# Nanobody substitutions against an ABM domain protein

The surface this nanobody covers is a patch where helices meet strands, mixing hydrophobic and charged side chains. It belongs to an ABM domain-containing protein from Campylobacterales. All structures and outcomes here are computed rather than measured, so they may be mistaken.

Target sequence: MKNIVIVASIKVKEAFKDEVYNELLKLHKATHEFDEGCIQYDLHKDLSDENSFTFVETWENAEFLSKHEEKEHFKTFVSNIDGKIENLNIQKLEKLDI

Starting nanobody: QLQLVESGGGLVQAGGSLRLSCTASGFTYLMGWFRQGPGKEREFVASIESTGGYTNYADSVKGRFTISRDNAKNTLYLQMNSLKSEDTAVYYCAAVGLYFANNPTSWEGYEYWGKGTRVTVSS

Modelled complex:
């Protein structure tokens, strides 16, 4: 069973940047504290766009990723950012054995 | 398990309008409407993402149908205008979470399904 790598990039509406940033911090903290199978969960600022942030995540498997999505802190995050972002892009990746 | 319950189907004359609703037992990222007409395979109608409001429509319904959602009520809507006899079908509400929302226009891309609501368009 292969680890799943996630690259999740979010572009925030400028008017909501501080609010959404606080929500990103809450999600980061709760995921590290409560979500089994989370190997990596790192929040990055984009060096070319001050309104863009990227999570780089590694999950043990798809089952743990599904459980993460079902957590109340994840659902609260998604609800609280509704209408406050311009774009969300999710890449799901498998590391190659090379 | 997420539960989806459709309502609003019925009999309507061609050229008329109906609004379908789908109440979900919890929040999901991607929701959509599919339909299955008599003797036909299930086909995509419309989809909507929770954030950013991004939508997709099948060509056969563009300009006539509008998908929307109310995240506070976990409810999905389909406003159907200028209905045609070929719109006669059972309409299904479907949903899938953020990390698995890769194929918004394919029924295989959705994990949760309602039981459907029937729409009959008479001439």
């Amino acid at each position: 069973m292969k680890n799943i790598v996630i690259v999740a990039s979010i572009k925030v509406k400028e008017a909501f940047k501080d609010e959404v940033y606080n929500e990103l911090l809450k999600l980061h903290k709760a995921t590290h504290e409560f979500d089994e199978g989370c190997i990596q969960y790192d929040l990055h600022k984009d060096l070319s766009d001050e309104n863009s942030f990227t999570f780089v995540e590694t999950w043990e498997n798809a089952e743990f990723l599904s459980k993460h999505e079902e957590k109340e802190h994840f659902k609260t995050f998604v609800s609280n950012i509704d209408g406050k972002i311009e774009n969300l892009n999710i890449q799901k990746l498998e590391k190659l054995d090379i | 398990q997420l539960q989806l319950v459709e309502s609003g189907g019925g009999l309507v004359q061609a050229g008329g309008s109906l609004r379908l609703s789908c109440t979900a037992s919890g929040f999901t990222y991607l929701m959509g409407w599919f339909r299955q007409g008599p003797g036909k395979e299930r086909e995509f109608v419309a989809s909507i993402e929770s954030t950013g409001g991004y939508t997709n429509y099948a060509d056969s319904v563009k300009g006539r149908f509008t998908i929307s959602r109310d995240n506070a009520k976990n409810t999905l809507y389909l406003q159907m205008n200028s209905l045609k006899s070929e719109d006669t079908a059972v309409y299904y509400c479907a949903a899938v979470g953020l990390y698995f929302a890769n194929n918004p226009t394919s029924w295989e891309g959705y994990e949760y399904w309602g039981k459907g609501t029937r729409v009959t368009v008479s001439s």

Numbering runs sequentially along each chain, not by an antibody scheme. Substitutions are always in the binder, and each trial is compared with the template, the best design so far.

Trial 1. What does T51Y do? Prediction: binding is about the same. Threonine rests against target I81 and I85, while tyrosine contacts I85, N87 and L88 and hydrogen-bonds to the L88 backbone. The exchange appears even, and the template stays.

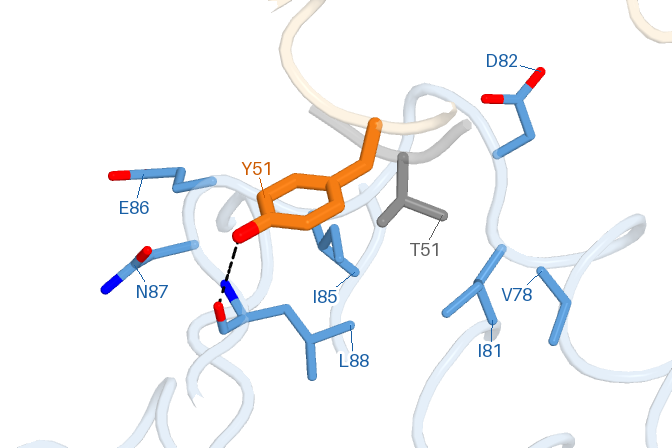
T51Y near target I81, I85 and L88, with the old side chain gray, the new one orange and target residues blue. Each close-up shows one of several predicted models, with close polar atoms joined by dashes; a bond that most other predictions lack is treated as absent in the text.

Trial 2. How does Y29L + T51I fare? Prediction: it is expected to be a much weaker binder. In the template, Y29 meets target L88, and T51 meets target I81 and I85. Both lose a hydroxyl, and position 29 its ring, but the variant cannot be placed reliably, leaving the cause open.

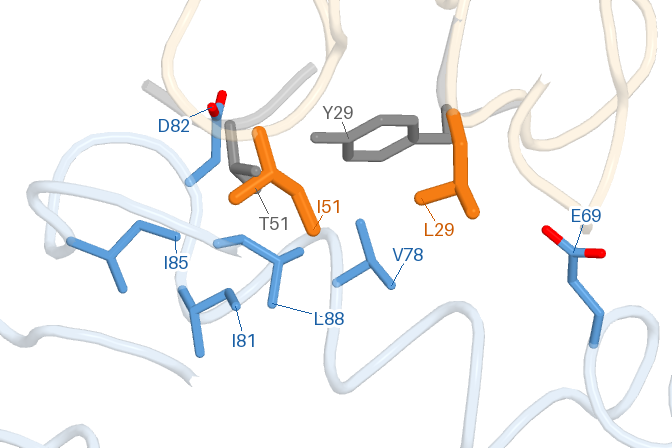
Y29L + T51I overlaid on the template's pose, near target I81, I85 and L88.

Trial 3. What about L98I + Y112D? Prediction: roughly a tie, so neither is kept. Isoleucine preserves leucine's contacts with target F74, L88 and I90 and its backbone hydrogen bond to E69, as suits a similar hydrophobic residue. Binder D112 loses only tyrosine's faint contact with target E70.

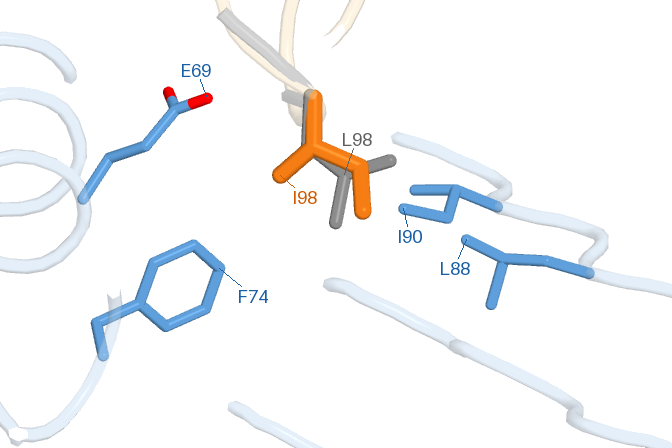
L98I among target E69, F74, L88 and I90.

Trial 4. What follows from G97K + L98Y? Prediction: the pair is predicted to weaken binding. Binder G97 grazes target E69, and L98 lies against hydrophobic side chains. Larger replacements may crowd this spot, though their position is uncertain.

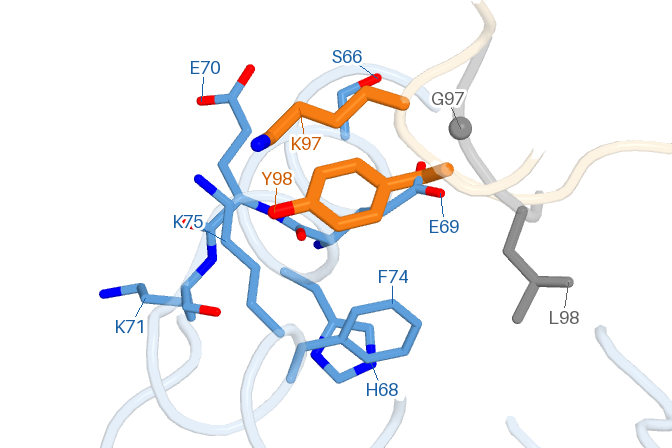
G97K + L98Y on the template's pose, near target E69 and F74.

Trial 5. How does G52F + N102D compare? Prediction: it comes out ahead and becomes the template. Glycine had no steady partner, whereas phenylalanine lies against target I85, E86 and N87. Aspartate turns a marginal contact with target K92 into a salt bridge, and binder Y112 gains a hydrogen bond to target E70. Added packing, charge pairing or both could be responsible.

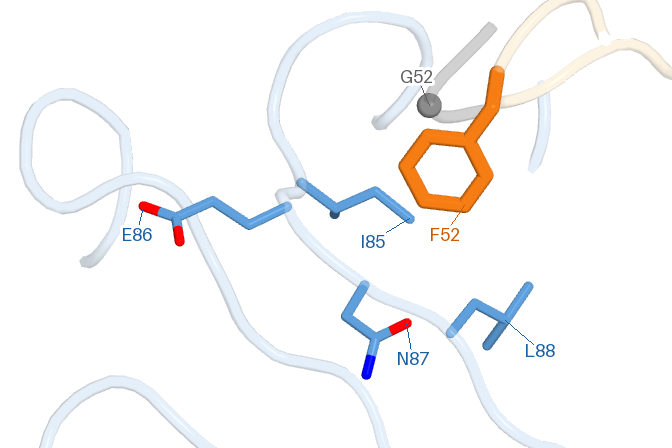
G52F beside target I85, E86 and N87.

Trial 6. What happens with F100Y? Prediction: the effect is strongly negative. Binder F100 sits against target A62, L65, S66 and E69, and the tyrosine variant has no dependable pose. Only a hydroxyl is added, suggesting that this helical surface lacks room or a partner for it.

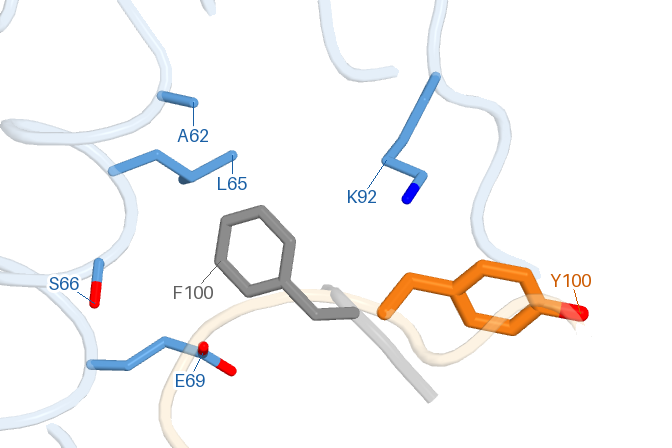
F100Y on the template's pose, beside target A62, L65 and S66.

Trial 7. And Y29N + F100R? Prediction: this variant falls far behind, with no clear placement. Binder Y29 only brushes target L88 in this template, so replacing the well-packed F100 ring with a charged chain is the likelier cause, although neither change is isolated.

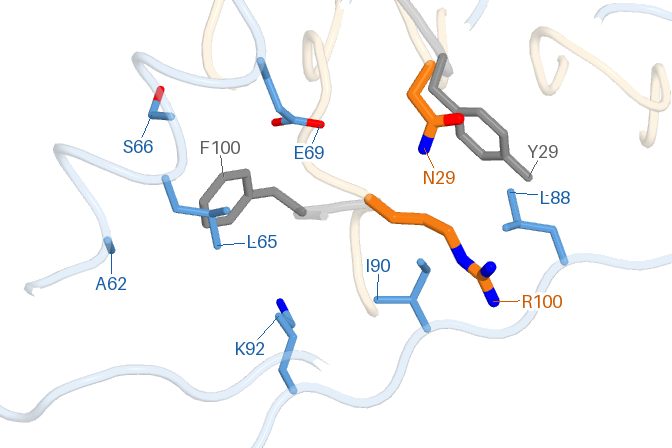
Y29N + F100R on the template's pose, near target L65, E69 and L88.

Trial 8. What comes of G26Y + L98N? Prediction: much weaker binding is expected. Binder G26 hardly reaches target K75, while L98 lies against target L88 and I90. The new contacts are unresolved, but polar asparagine probably suits those hydrophobic partners poorly.

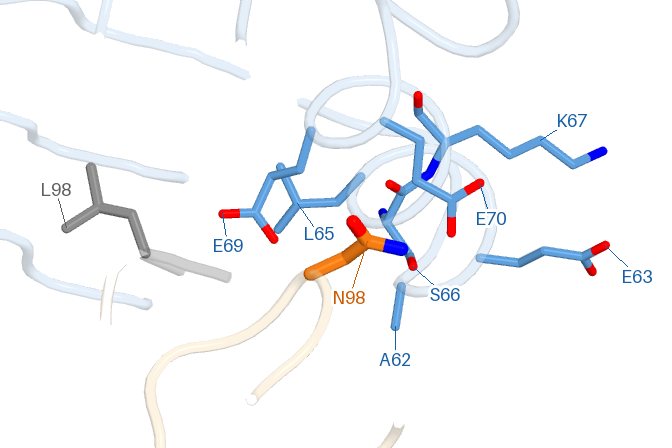
L98N on the template's pose, with target L65, S66 and E69.

Trial 9. What does Y99L do? Prediction: it is predicted to weaken binding sharply. Binder Y99 nestles among target I6, E57, L65, H68, E69 and F74, hydrogen-bonding to E57 and, through its backbone, to E69 and K92. Leucine has neither the ring nor the hydroxyl, which may explain why no convincing pose emerges.

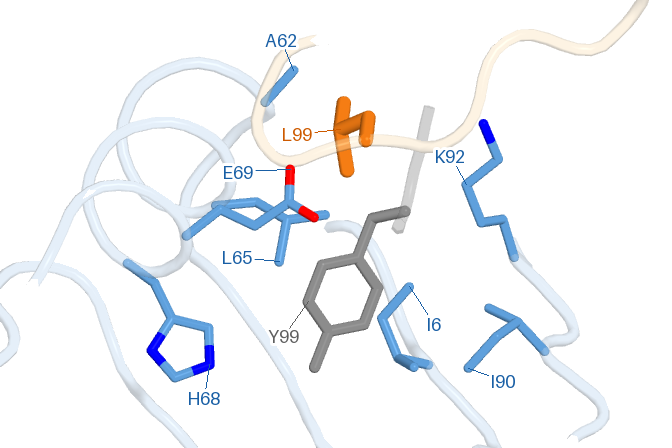
Y99L on the template's pose, near target I6, L65 and H68.

Trial 10. How does T51L + Y54R fare? Prediction: it is expected to be a stronger binder, and both substitutions are kept. Threonine touched target I85, while leucine reaches V78, I81 and D82. Binder F52 also picks up target L88. Position 54 has no steady contact before or after, so leucine's hydrophobic packing is the more visible, though unproven, explanation.

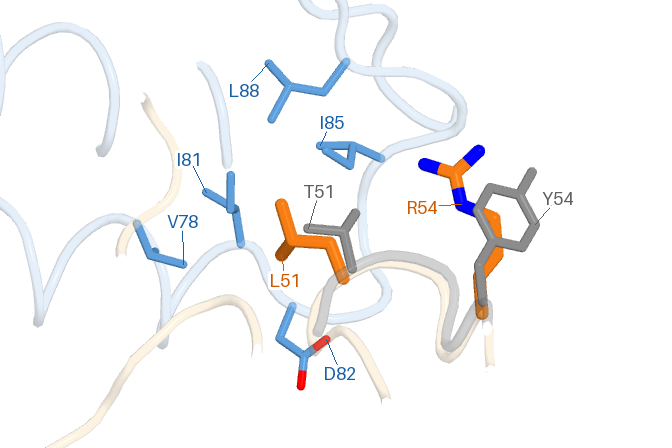
T51L + Y54R with target V78, I81 and D82.

Trial 11. What about F52L + E111A? Prediction: the effect is positive, making this the template. Leucine retains target I85, E86 and N87 but gives up L88, while binder L51 gains target I85. Alanine drops glutamate's glancing contact with target S66. These small shifts do not clearly explain the gain.

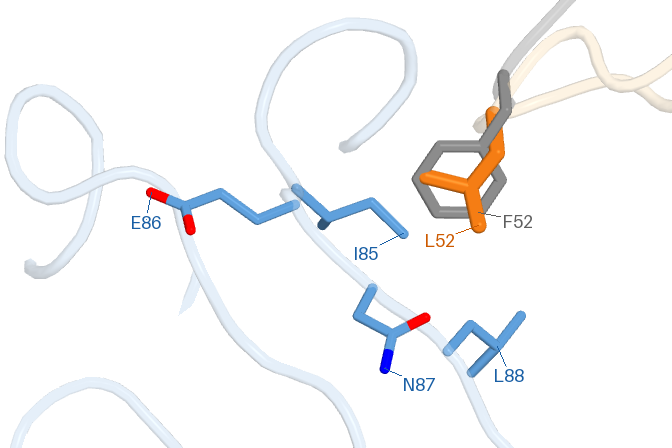
F52L beside target I85, E86, N87 and L88.

Trial 12. What happens with G97R + Y99R? Prediction: it comes out far behind, with no trustworthy pose. Binder G97 skimmed target E69, and Y99 hydrogen-bonded to target E57 and H68. Despite the acidic neighbors, arginine probably cannot reproduce tyrosine's fit, and bulk at 97 may add to the cost.

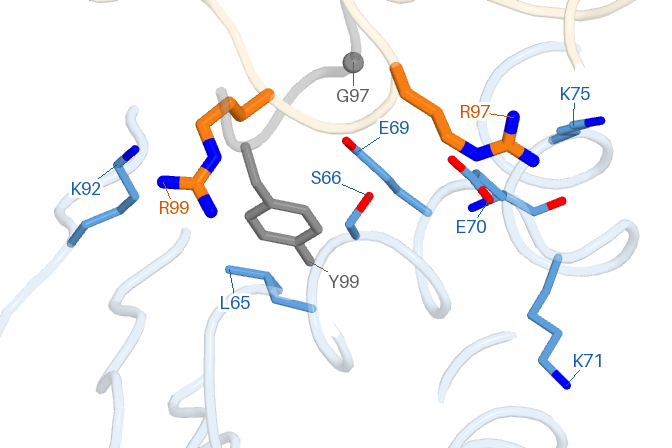
G97R + Y99R on the template's pose, near target L65, E69 and E70.

Trial 13. How does S50L + L52F compare? Prediction: it draws about level, and the template stays. Leucine, like serine, only grazes target V78. Phenylalanine regains target L88 as binder L51 loses target I85, changes that may offset each other.

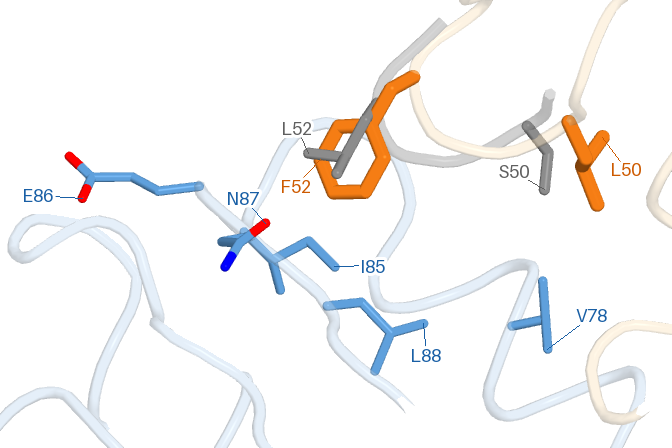
S50L + L52F near target V78, I85 and L88.

Trial 14. What does Y99H do? Prediction: a much weaker binder is expected. Histidine holds none of tyrosine's contacts, perhaps being too short to reach target E57 and H68. The nanobody shifts: its F27 and Y29 find new contacts, but its L98 loses target F74 and the backbone hydrogen bond to E69.

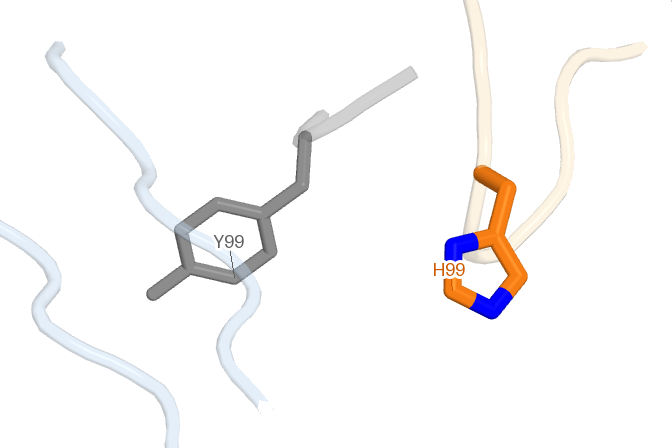
Y99H, with the old binder laid onto the new pose.

Trial 15. What follows from S50R? Prediction: it is predicted to strengthen binding greatly, and is carried forward. Serine brushed target V78, and arginine only brushes V78, S79 and D82. Meanwhile binder Y29 settles against target F74 and V78 and hydrogen-bonds to the E69 backbone, while binder Y112 loses its bond to target E70. The gain may reflect this rearrangement or attraction to acidic D82, since arginine's own contacts explain little.

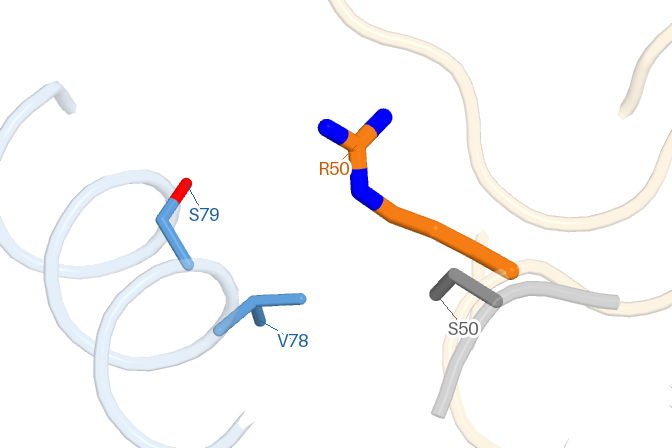
S50R beside target V78 and S79.

Trial 16. And F27Y + Y99L? Prediction: the effect is large and negative. Binder Y27 keeps target K75 and V78 and adds a hydrogen bond to the K75 backbone. Binder L99 lies on target F74, L88 and I90, without tyrosine's hydrogen bonds, while binder L98 loses F74 and L88. Trial 9 suggests that Y99L is enough to explain the drop.

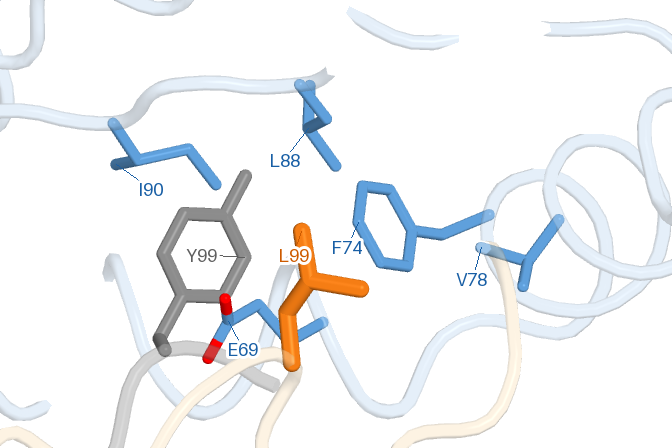
Y99L near target F74, L88 and I90, with the old binder laid onto the new pose.

Trial 17. How does L51I + D102N fare? Prediction: it comes out behind. Isoleucine keeps target V78, I81 and I85 and adds backbone hydrogen bonds to D82 and G83. Neutral asparagine gives up the salt bridge to target K92, and binder L98 loses target L88. The missing charge pair is a plausible cause, consistent with trial 5.

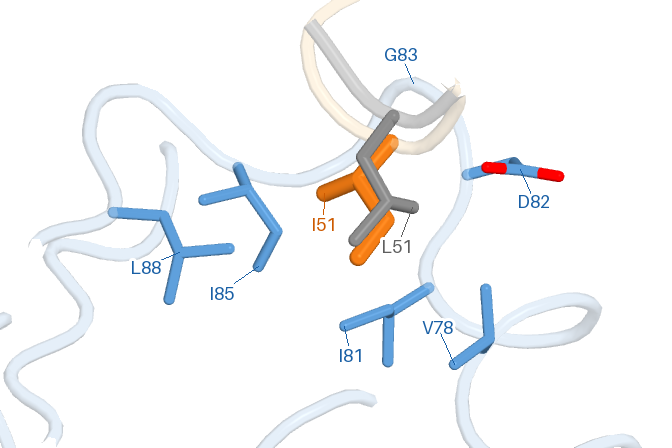
L51I among target V78, I81, D82 and G83.

Trial 18. What comes of Y99D + F100L? Prediction: binding is expected to be far weaker, and the pose is undetermined. The template's rings cover target residues including I6, L65 and F74. Both replacements are smaller, and aspartate may also be repelled by target E57 and E69.

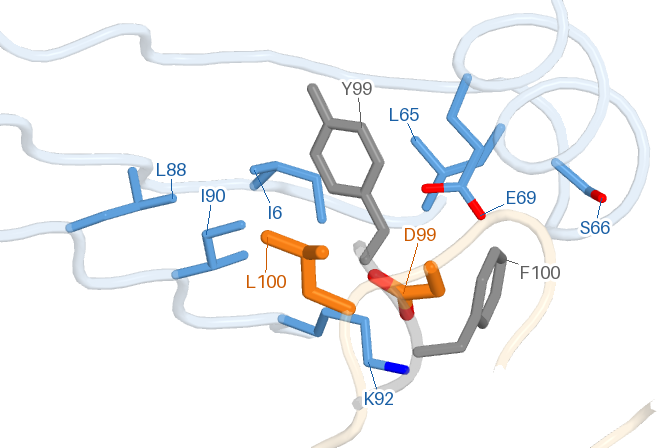
Y99D + F100L on the template's pose, near target I6, L65 and E69.

Trial 19. What about R50N + L51W? Prediction: it trails the template by a wide margin. Tryptophan adds target F77 and L88 to leucine's contacts and hydrogen-bonds to the V78 backbone, while asparagine grazes only target D82. Binder Y29 loses target F74 and its bond to E69, both gained with R50. Removing arginine, adding bulk or both may be responsible.

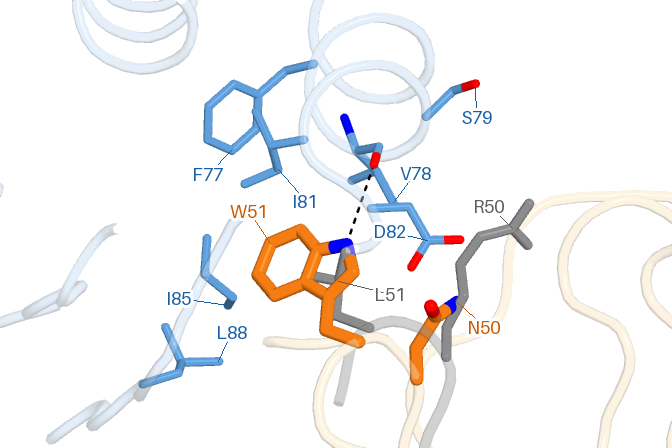
R50N + L51W with target F77, V78, D82 and L88.

The best design overall comes from trial 15 and is predicted to bind far more strongly than the start. It carries S50R + T51L + G52L + Y54R + N102D + E111A. Its interface is modelled with confidence and includes a hydrogen bond from binder R54 to target N87.

Final sequence: QLQLVESGGGLVQAGGSLRLSCTASGFTYLMGWFRQGPGKEREFVASIERLLGRTNYADSVKGRFTISRDNAKNTLYLQMNSLKSEDTAVYYCAAVGLYFADNPTSWEGYAYWGKGTRVTVSS

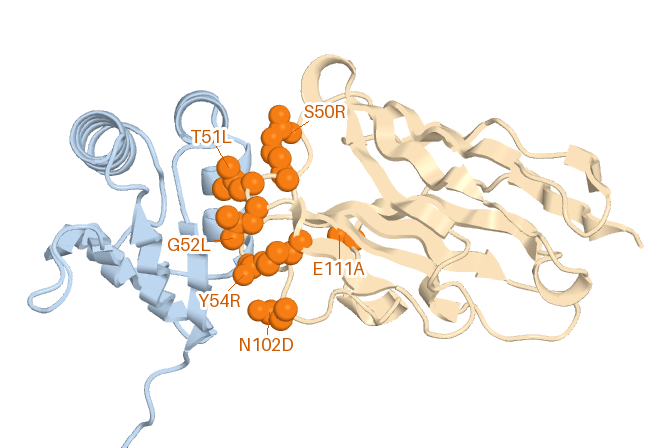
The final complex, with the target pale blue, the binder pale orange and side chains that differ from the start as orange spheres.

For this target, the predictions favor a core at binder positions 98 to 100. Position 98 suits leucine or isoleucine against target F74, L88 and I90. Position 99 calls for tyrosine, combining ring packing with hydrogen bonds to target E57 and H68. Position 100 prefers phenylalanine against the helix around target L65.

Around that core, the favored binder has aromatic F27 and Y29 near target V78, arginine at 50, leucines at 51 and 52 beside target I85, and aspartate at 102 opposite target K92. Of the retained substitutions, only S50R shows its benefit alone. The predictions argue against replacing binder Y99 or adding even a hydroxyl to F100. Less certainly, because the evidence comes from paired substitutions, they disfavor large charged residues at 97, polar or bulky ones at 98, and small replacements for Y29.